# Nanobody substitutions against a DUF6314 domain-containing protein

Target, a DUF6314 domain-containing protein from Paracoccaceae: MSGLGSLTALEGRWKMAREIVHDDGRRDVFQGESVFQRSGRRLVQDEAGVLTPARGGTPMKATRRYVWSVDGTRVDVAFGDMRPFHSVPLGVKAYETTYLCPPDRYQVSYDFKDFPEWSAVWQVEGPRKSYRMETRYSRISG

Starting nanobody, numbered sequentially along the chain: QVQLVESGGGLVQAGGSLRLSCAASGSISDSDSMGWYRQAPGKQRELVAAIFVFGMKIYADSVKGRFTLSRDNAKNTVYLQMNSLKPEDTAVYYCNVESDGDYWGQGTQVTVSS

Structure prediction before any mutation:
């Protein structure tokens, strides 16, 4: 089975590369790692790395946490404080969903076609913001 | 429109801790940034810590490992826990929110004595 077949397939360390492209063409770049660790019935994703802002901005340490859980064939993704974010079905090669946080709209797309290499794209639209964030993941050997 | 209420500054000995709070009036989206900047006398204002895009937190290198940013969305409040304070952390700390505009608090003085 191609795609994400089980939540346990995410467990471990992942190299991350991310670009954030704003509507004025500015590009912020992030390089780092994502670690998925089991905590009971959940998988806690901690990402950490360095964000380099466009146009010569000072690089900064950046971190983020999500919590992943499974209910049958549905994977639920929550923020670090456990607020619901979105859900992804297991066993698909690609998936797109929308998270509404008025006045903003977040379109989240996953590409698992070449798993264990995979990517996520977040397209954010709102009255005062418009940007695209693409993150590519590759498993760290070991 | 967003109004910011800051609290928690003061005088503390080196090695001590303070917790800054910034409560925002109005709705704050997960994609809005909230954070803390500081300005010491004779220096430019610098970013200390912020929550950006999809809950991403960033920290200046000078505070990594000592300061922790957290957010309580039910209260529209962001907190900065400052541990292992050094005299170099002495500054006016400003809360910032970028939403439908760019909003700043009045600043709160943090003074770390040796």
């Amino acid at each position: 089975m191609s795609g994400l077949g089980s939540l346990t397939a995410l467990e471990g360390r992942w190299k991350m590369a991310r670009e954030i492209v704003h509507d004025d063409g500015r590009r912020d770049v992030f390089q780092g790692e994502s670690v998925f660790q089991r905590s009971g019935r959940r998988l806690v994703q901690d990402e950490a790395g360095v964000l380099t802002p466009a146009r010569g901005g000072t690089p900064m340490k950046a971190t983020r946490r999500y919590v992943w859980s499974v209910d049958g064939t549905r994977v639920d993704v929550a923020f670090g404080d456990m607020r619901p974010f979105h859900s992804v079905p297991l066993g698909v090669k690609a998936y797109e969903t929308t998270y509404l946080c008025p006045p903003d709209r977040y379109q989240v797309s996953y590409d698992f076609k070449d798993f264990p290499e995979w990517s996520a794209v977040w397209q954010v639209e709102g009255p005062r913001k418009s940007y695209r964030m693409e993150t590519r993941y590759s498993r760290i050997s070991g | 429109q967003v109004q910011l209420v800051e609290s928690g500054g003061g005088l503390v000995q080196a090695g001590g801790s303070l917790r800054l709070s910034c409560a925002a009036s109005g709705s704050i989206s997960d994609s809005d940034s909230m954070g803390w900047y500081r300005q010491a006398p004779g220096k430019q204002r610098e970013l200390v810590a912020a929550i950006f895009v999809f809950g991403m937190k960033i920290y200046a290198d000078s505070v990594k490992g000592r300061f922790t940013l957290s957010r309580d969305n039910a209260k529209n409040t962001v907190y900065l826990q400052m541990n292992s304070l050094k005299p170099e952390d002495t500054a006016v700390y400003y809360c910032n929110v970028e939403s439908d505009g760019d909003y700043w608090g009045q600043g709160t003085q943090v003074t770390v004595s040796s």

Every structure and binding outcome here was computed, not measured.

## Round 1: M to R at position 56

M to R at position 56 in CDR2 was predicted to weaken binding. Methionine had rested against target A62 and R64, so arginine may have been repelled by R64, although the variant had no reliable pose. The starting design remained the parent.

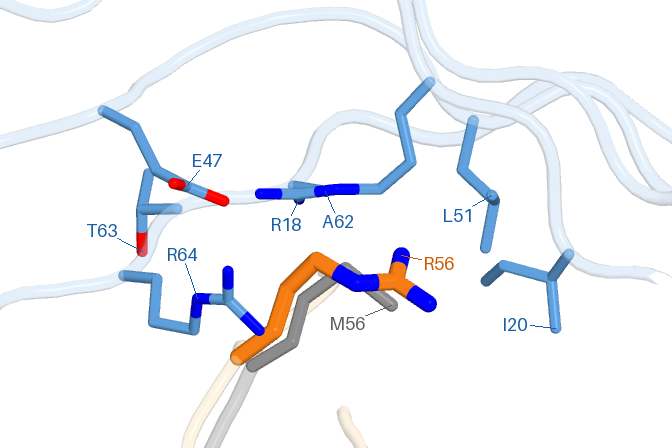
M to R at position 56, overlaid on the parent's pose near target A62 and R64, with the old side chain gray, the new one orange and target residues blue. In every panel, a dashed line is a polar contact in that particular model; the discussion ignores those that don't recur across predictions.

## Round 2: D to S at position 100

The modelled interface deteriorated with D to S at position 100 in CDR3. Aspartate had lain against target R128 and hydrogen-bonded to it through the backbone. Losing the acid beside that arginine may have mattered, but the variant could not be placed confidently and was dropped.

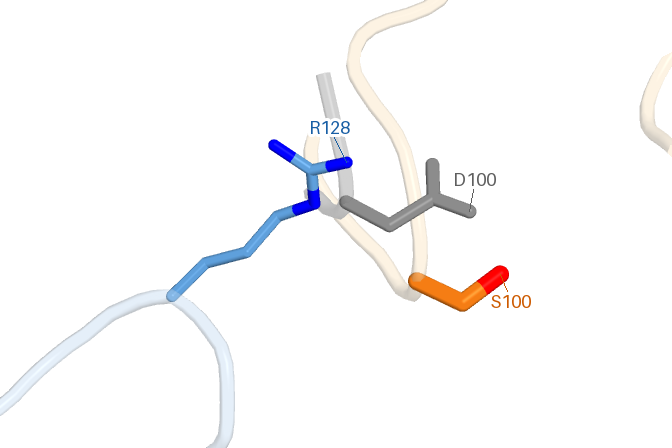
D to S at position 100, with target R128.

## Round 3: G to D at position 101

G to D at position 101 was predicted to be harmful and was discarded. Glycine had only grazed target R128. With no dependable pose, the cause was unclear, though CDR3 may have needed glycine's flexibility.

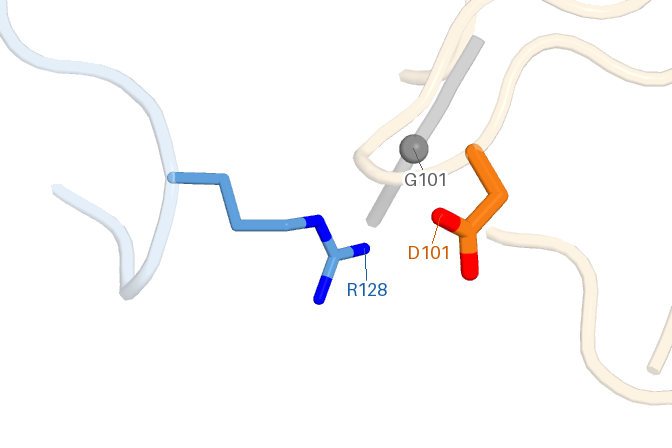
G to D at position 101, with target R128.

## Round 4: M to L at position 56

With M to L at position 56, the nanobody was predicted to bind far more tightly and became the parent. Leucine gave up target A62 but stayed against R64. Binder F54 gained packing on target C101, while binder S31 lost a backbone hydrogen bond to target K129. A compact, uncharged side chain may have seated CDR2 better.

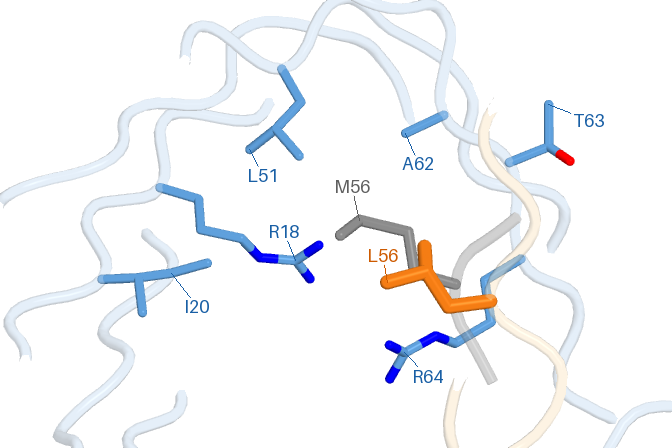
M to L at position 56, near target A62, T63 and R64.

## Round 5: D to R at position 30

D to R at position 30 in CDR1 left predicted binding about the same, so the parent stayed. Aspartate's salt bridge to target R83 gave way to one from arginine to target D104, with packing on C101 and a hydrogen bond to the P102 backbone. Binder D32 gained salt bridges to target R128 and K129. Like charges also met, binder R30 near target K129 and binder D32 near target D104, perhaps cancelling the gains.

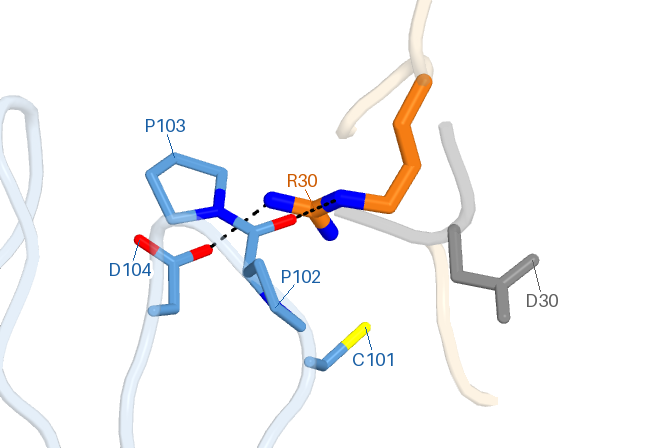
D to R at position 30, with the old binder overlaid on the new pose near target C101, P102 and D104.

## Round 6: F to H at position 54

F to H at position 54 was predicted to be harmless but no help, and was not kept. Phenylalanine had packed among target F79, Y99, C101, Y106 and W122, whereas the more polar histidine retained only F79. Binder D30 lost its salt bridge, and binder D32 regained its round 5 charge contacts. The contacts did not clearly explain why so much packing was dispensable.

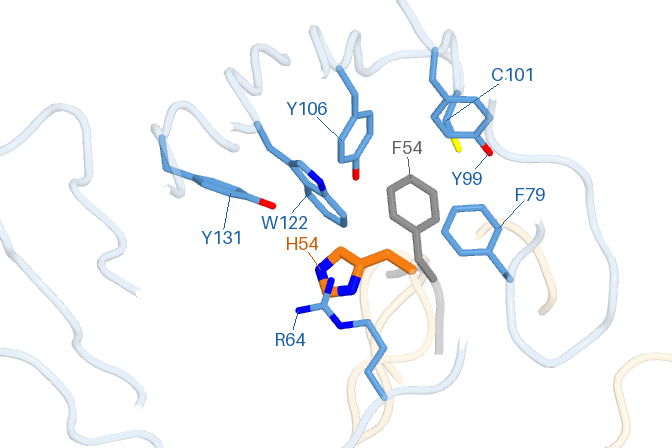
F to H at position 54, among target F79, Y99, Y106 and W122.

## Round 7: S to F at position 29, G to P at 55, Y to F at 59, D to Q at 100

Together, these substitutions were predicted to diminish binding, and none was retained. Binder F29 reached target P103, P55 and Q100 made only glancing contact, and F59 kept tyrosine's backbone hydrogen bond to target K61. Binder D61 gained a salt bridge to that lysine, but binder F54 left target C101. No single substitution could be blamed.

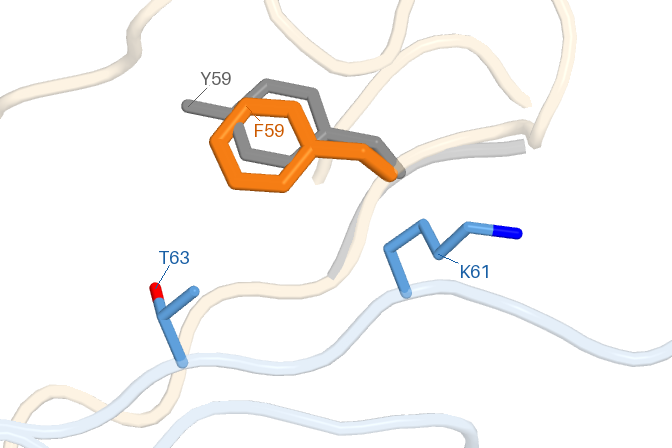
Y to F at position 59, with target K61 and T63.

## Round 8: F to L at position 54, G to D at 55

The modelled interface improved with this pair, giving a new parent. Leucine kept phenylalanine's aromatic partners, exchanged target C101 for F85 and formed a backbone hydrogen bond to target Y66. Aspartate packed on target F79, where glycine had offered little. Binder D30 and S31 gained hydrogen bonds to target Y99 and Y106, respectively. Leucine may have fitted the aromatic pocket better, but neither substitution was tested alone.

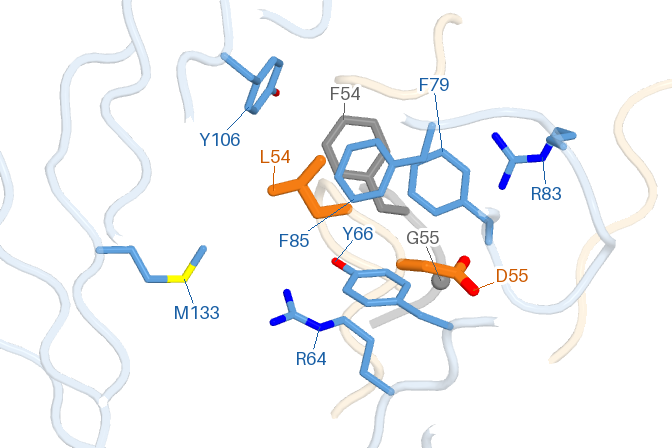
F to L at position 54 and G to D at 55, near target Y66, F79, F85 and Y106.

## Round 9: S to L at position 29, L to F at 56, Y to R at 59, D to G at 100

This variant was much less likely to bind, by the model, and was set aside. Binder L29 found no stable partner, F56 added target A62 to its packing, and G100 still only brushed target R128. R59 kept the backbone bond but, along with binder K64, put positive charge near target K61. Binder D30 lost target R83 and Y99. Repulsion and a loosened CDR1 may both have contributed.

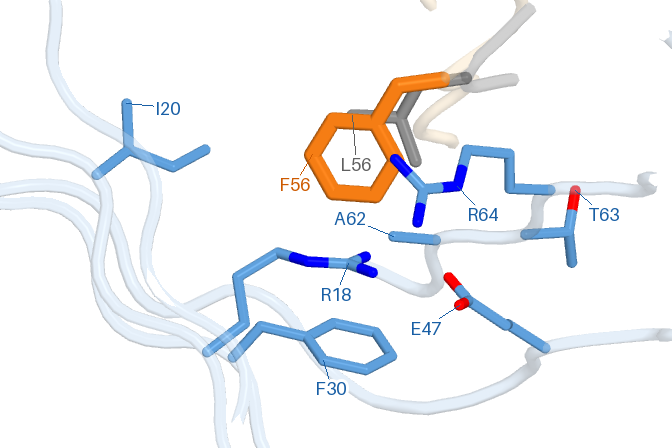
L to F at position 56, near target A62 and R64.

## Round 10: S to P at position 31, L to F at 54, S to D at 99, D to S at 100

Predicted binding fell sharply with these substitutions, and the parent stood. Binder S31 had hydrogen-bonded to target D104, Y106 and K129; proline, lacking both hydroxyl and backbone NH, made no lasting contact. Binder F54 lost target Y66 and W122, while positions 99 and 100 stayed marginal. The lost serine network was a plausible cause, though not an isolated one.

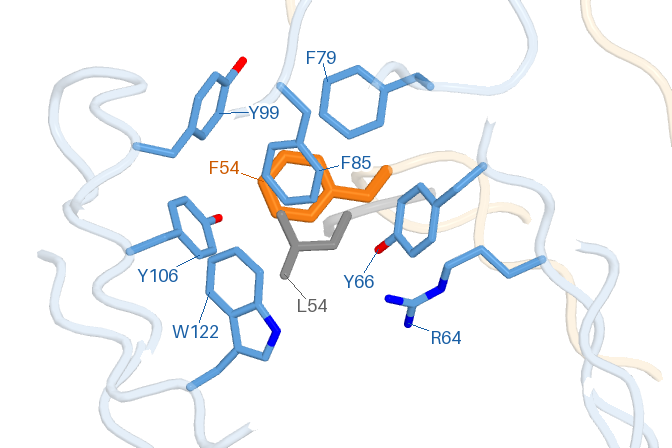
L to F at position 54, among target Y66, F79, F85 and W122.

## Round 11: D to E at position 55

D to E at position 55 made no real difference to predicted binding and was not adopted. The longer acid still packed on target F79 and added a salt bridge to target R83, perhaps too exposed to contribute much.

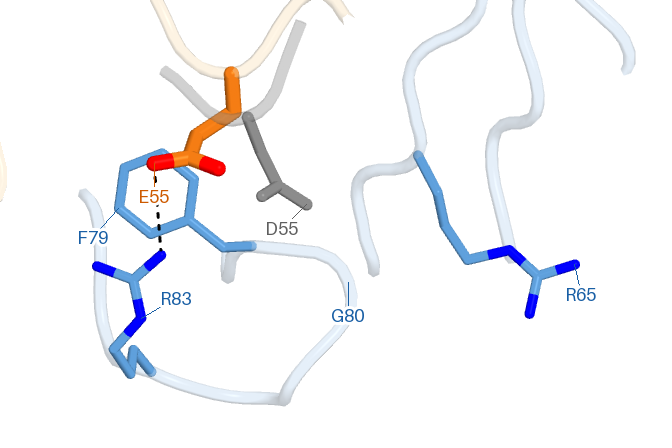
D to E at position 55, with target F79 and R83.

## Round 12: K to L at position 57, D to N at 100

The pair was predicted to bind more weakly and was dropped. Leucine preserved the backbone hydrogen bond to target T63, and asparagine gained one to target R128. Binder D55 paired with target R83 but approached the like-charged D81, and binder S31 lost its hydrogen bond to target Y106. Removing the acid at 100 may again have been costly.

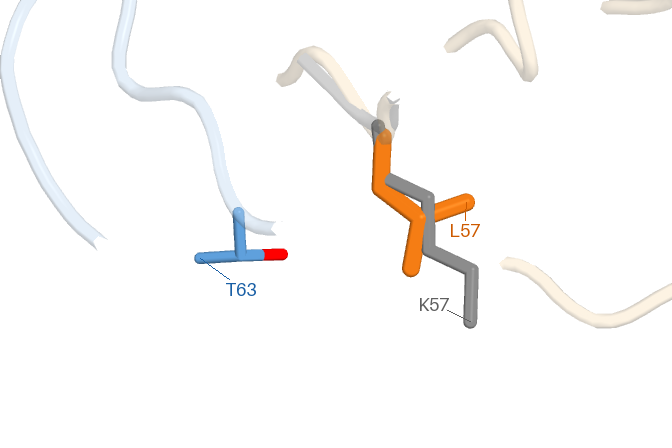
K to L at position 57, with target T63.

## Round 13: D to R at position 30

On the current parent, D to R at position 30 was predicted to boost binding and was carried forward. Aspartate had bonded to target R83 and Y99. Arginine instead packed on target F79 and R83 and formed a salt bridge to D81, while binder Y59 gained packing on target K61. Arginine's partners differed from those in round 5, suggesting that its value depended on the intervening substitutions at 54 and 55.

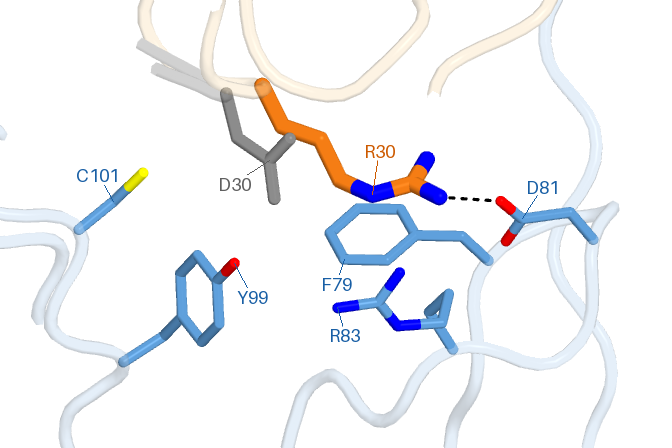
D to R at position 30, near target F79, D81 and R83.

## Round 14: S to A at position 99

S to A at position 99 was predicted to be harmful, so serine stayed. Alanine made a backbone hydrogen bond to target R128, which serine had only skimmed. However, binder S31 lost contacts with target D104, Y106 and K129, suggesting an indirect disturbance of CDR1.

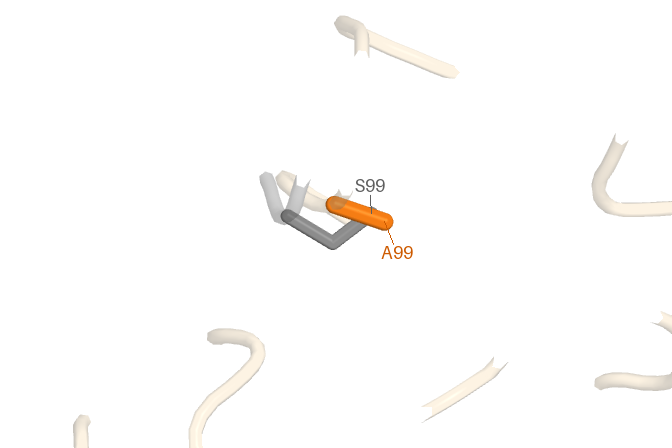
S to A at position 99, with no target residue close enough to be drawn.

## Round 15: S to E at position 99

The model rated S to E at position 99 less likely to bind, and it was rejected. Glutamate gained a backbone hydrogen bond to target R128 but no salt bridge. Despite extra CDR2 packing, binder R30 lost target F79 and D81, and binder S31 lost target C101. Again, the cost appeared to fall on CDR1.

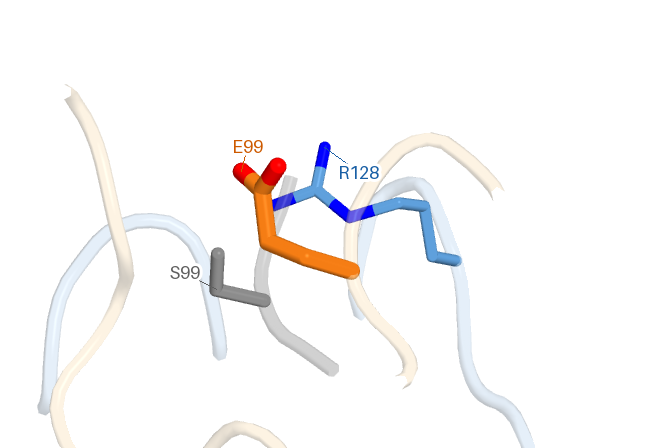
S to E at position 99, with target R128.

## Round 16: S to T at position 29

S to T at position 29 was predicted to tighten binding and entered the parent. Serine had scarcely reached target C101, whereas threonine packed on it, probably through its extra methyl group.

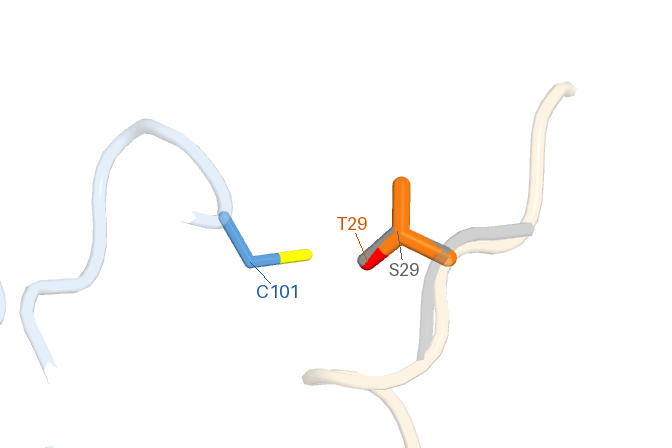
S to T at position 29, with target C101.

## Round 17: L to S at position 56, Y to R at 59, G to Q at 101, D to P at 102

The modelled interface deteriorated badly with this set, leaving the parent unchanged. Binder L56 had packed on target R64 and Y59 had bonded to target K61, while G101 and D102 lay at the fringe by target R128. Lost packing, charge repulsion or a stiffer CDR3 could have contributed, but no trustworthy pose emerged.

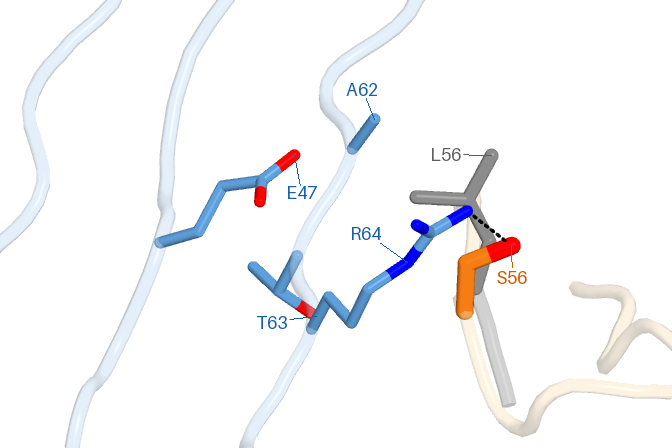
L to S at position 56, near target A62 and R64.

## Round 18: S to T at position 33, F to E at 52, V to P at 53, K to I at 57

This combination was predicted to bind more tightly and was kept. Positions 33 and 52 had no persistent target contact before or after, and P53 was peripheral, like valine. I57 retained the backbone hydrogen bond to target T63. The contacts did not explain the gain, though proline and isoleucine may have steadied CDR2.

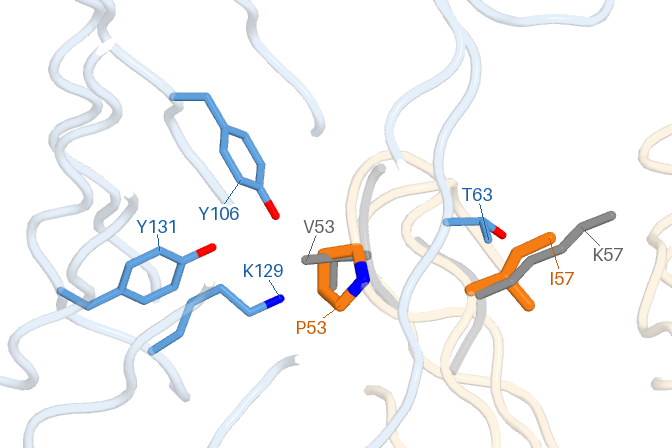
K to I at position 57 and V to P at 53, with target T63, Y106, K129 and Y131.

## The resulting design

The round 18 design was best overall, with a confidently modelled interface and far tighter predicted binding than the start.

Final sequence: QVQLVESGGGLVQAGGSLRLSCAASGSITRSDTMGWYRQAPGKQRELVAAIEPLDLIIYADSVKGRFTLSRDNAKNTVYLQMNSLKPEDTAVYYCNVESDGDYWGQGTQVTVSS

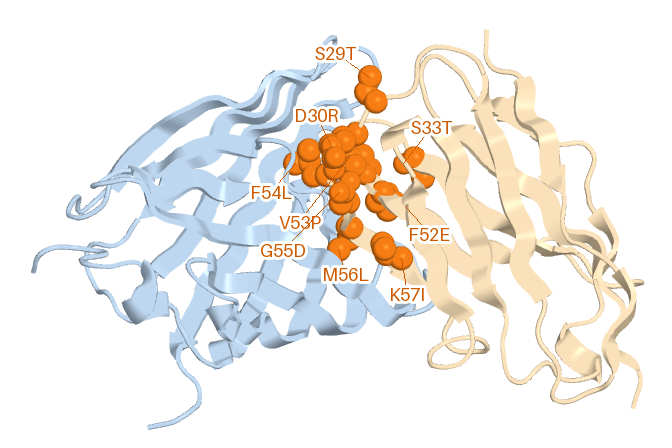
The final complex, with the target pale blue, the binder pale orange and side chains that differ from the start as orange spheres.

## What the predictions favored

In CDR2, the predictions favored leucine at 56 against target R64, and leucine at 54 in the aromatic pocket of target F79, F85, Y99 and Y106, accompanied by either acid at 55. Binder positions 57 and 59 paired through their backbones with target T63 and K61, while I58 packed on target M60 and A62.

In CDR1, they favored threonine at 29 against target C101 and serine at 31 for hydrogen bonds to target D104, Y106 and K129. Arginine at 30, reaching target D81, helped once L54 and D55 were present.

The predictions argued against arginine at 56 and, less directly, at 59, both beside positive target residues. CDR3 made little contact, yet every variant altering S99, D100 or G101 was predicted to bind more weakly, so those residues were best left alone.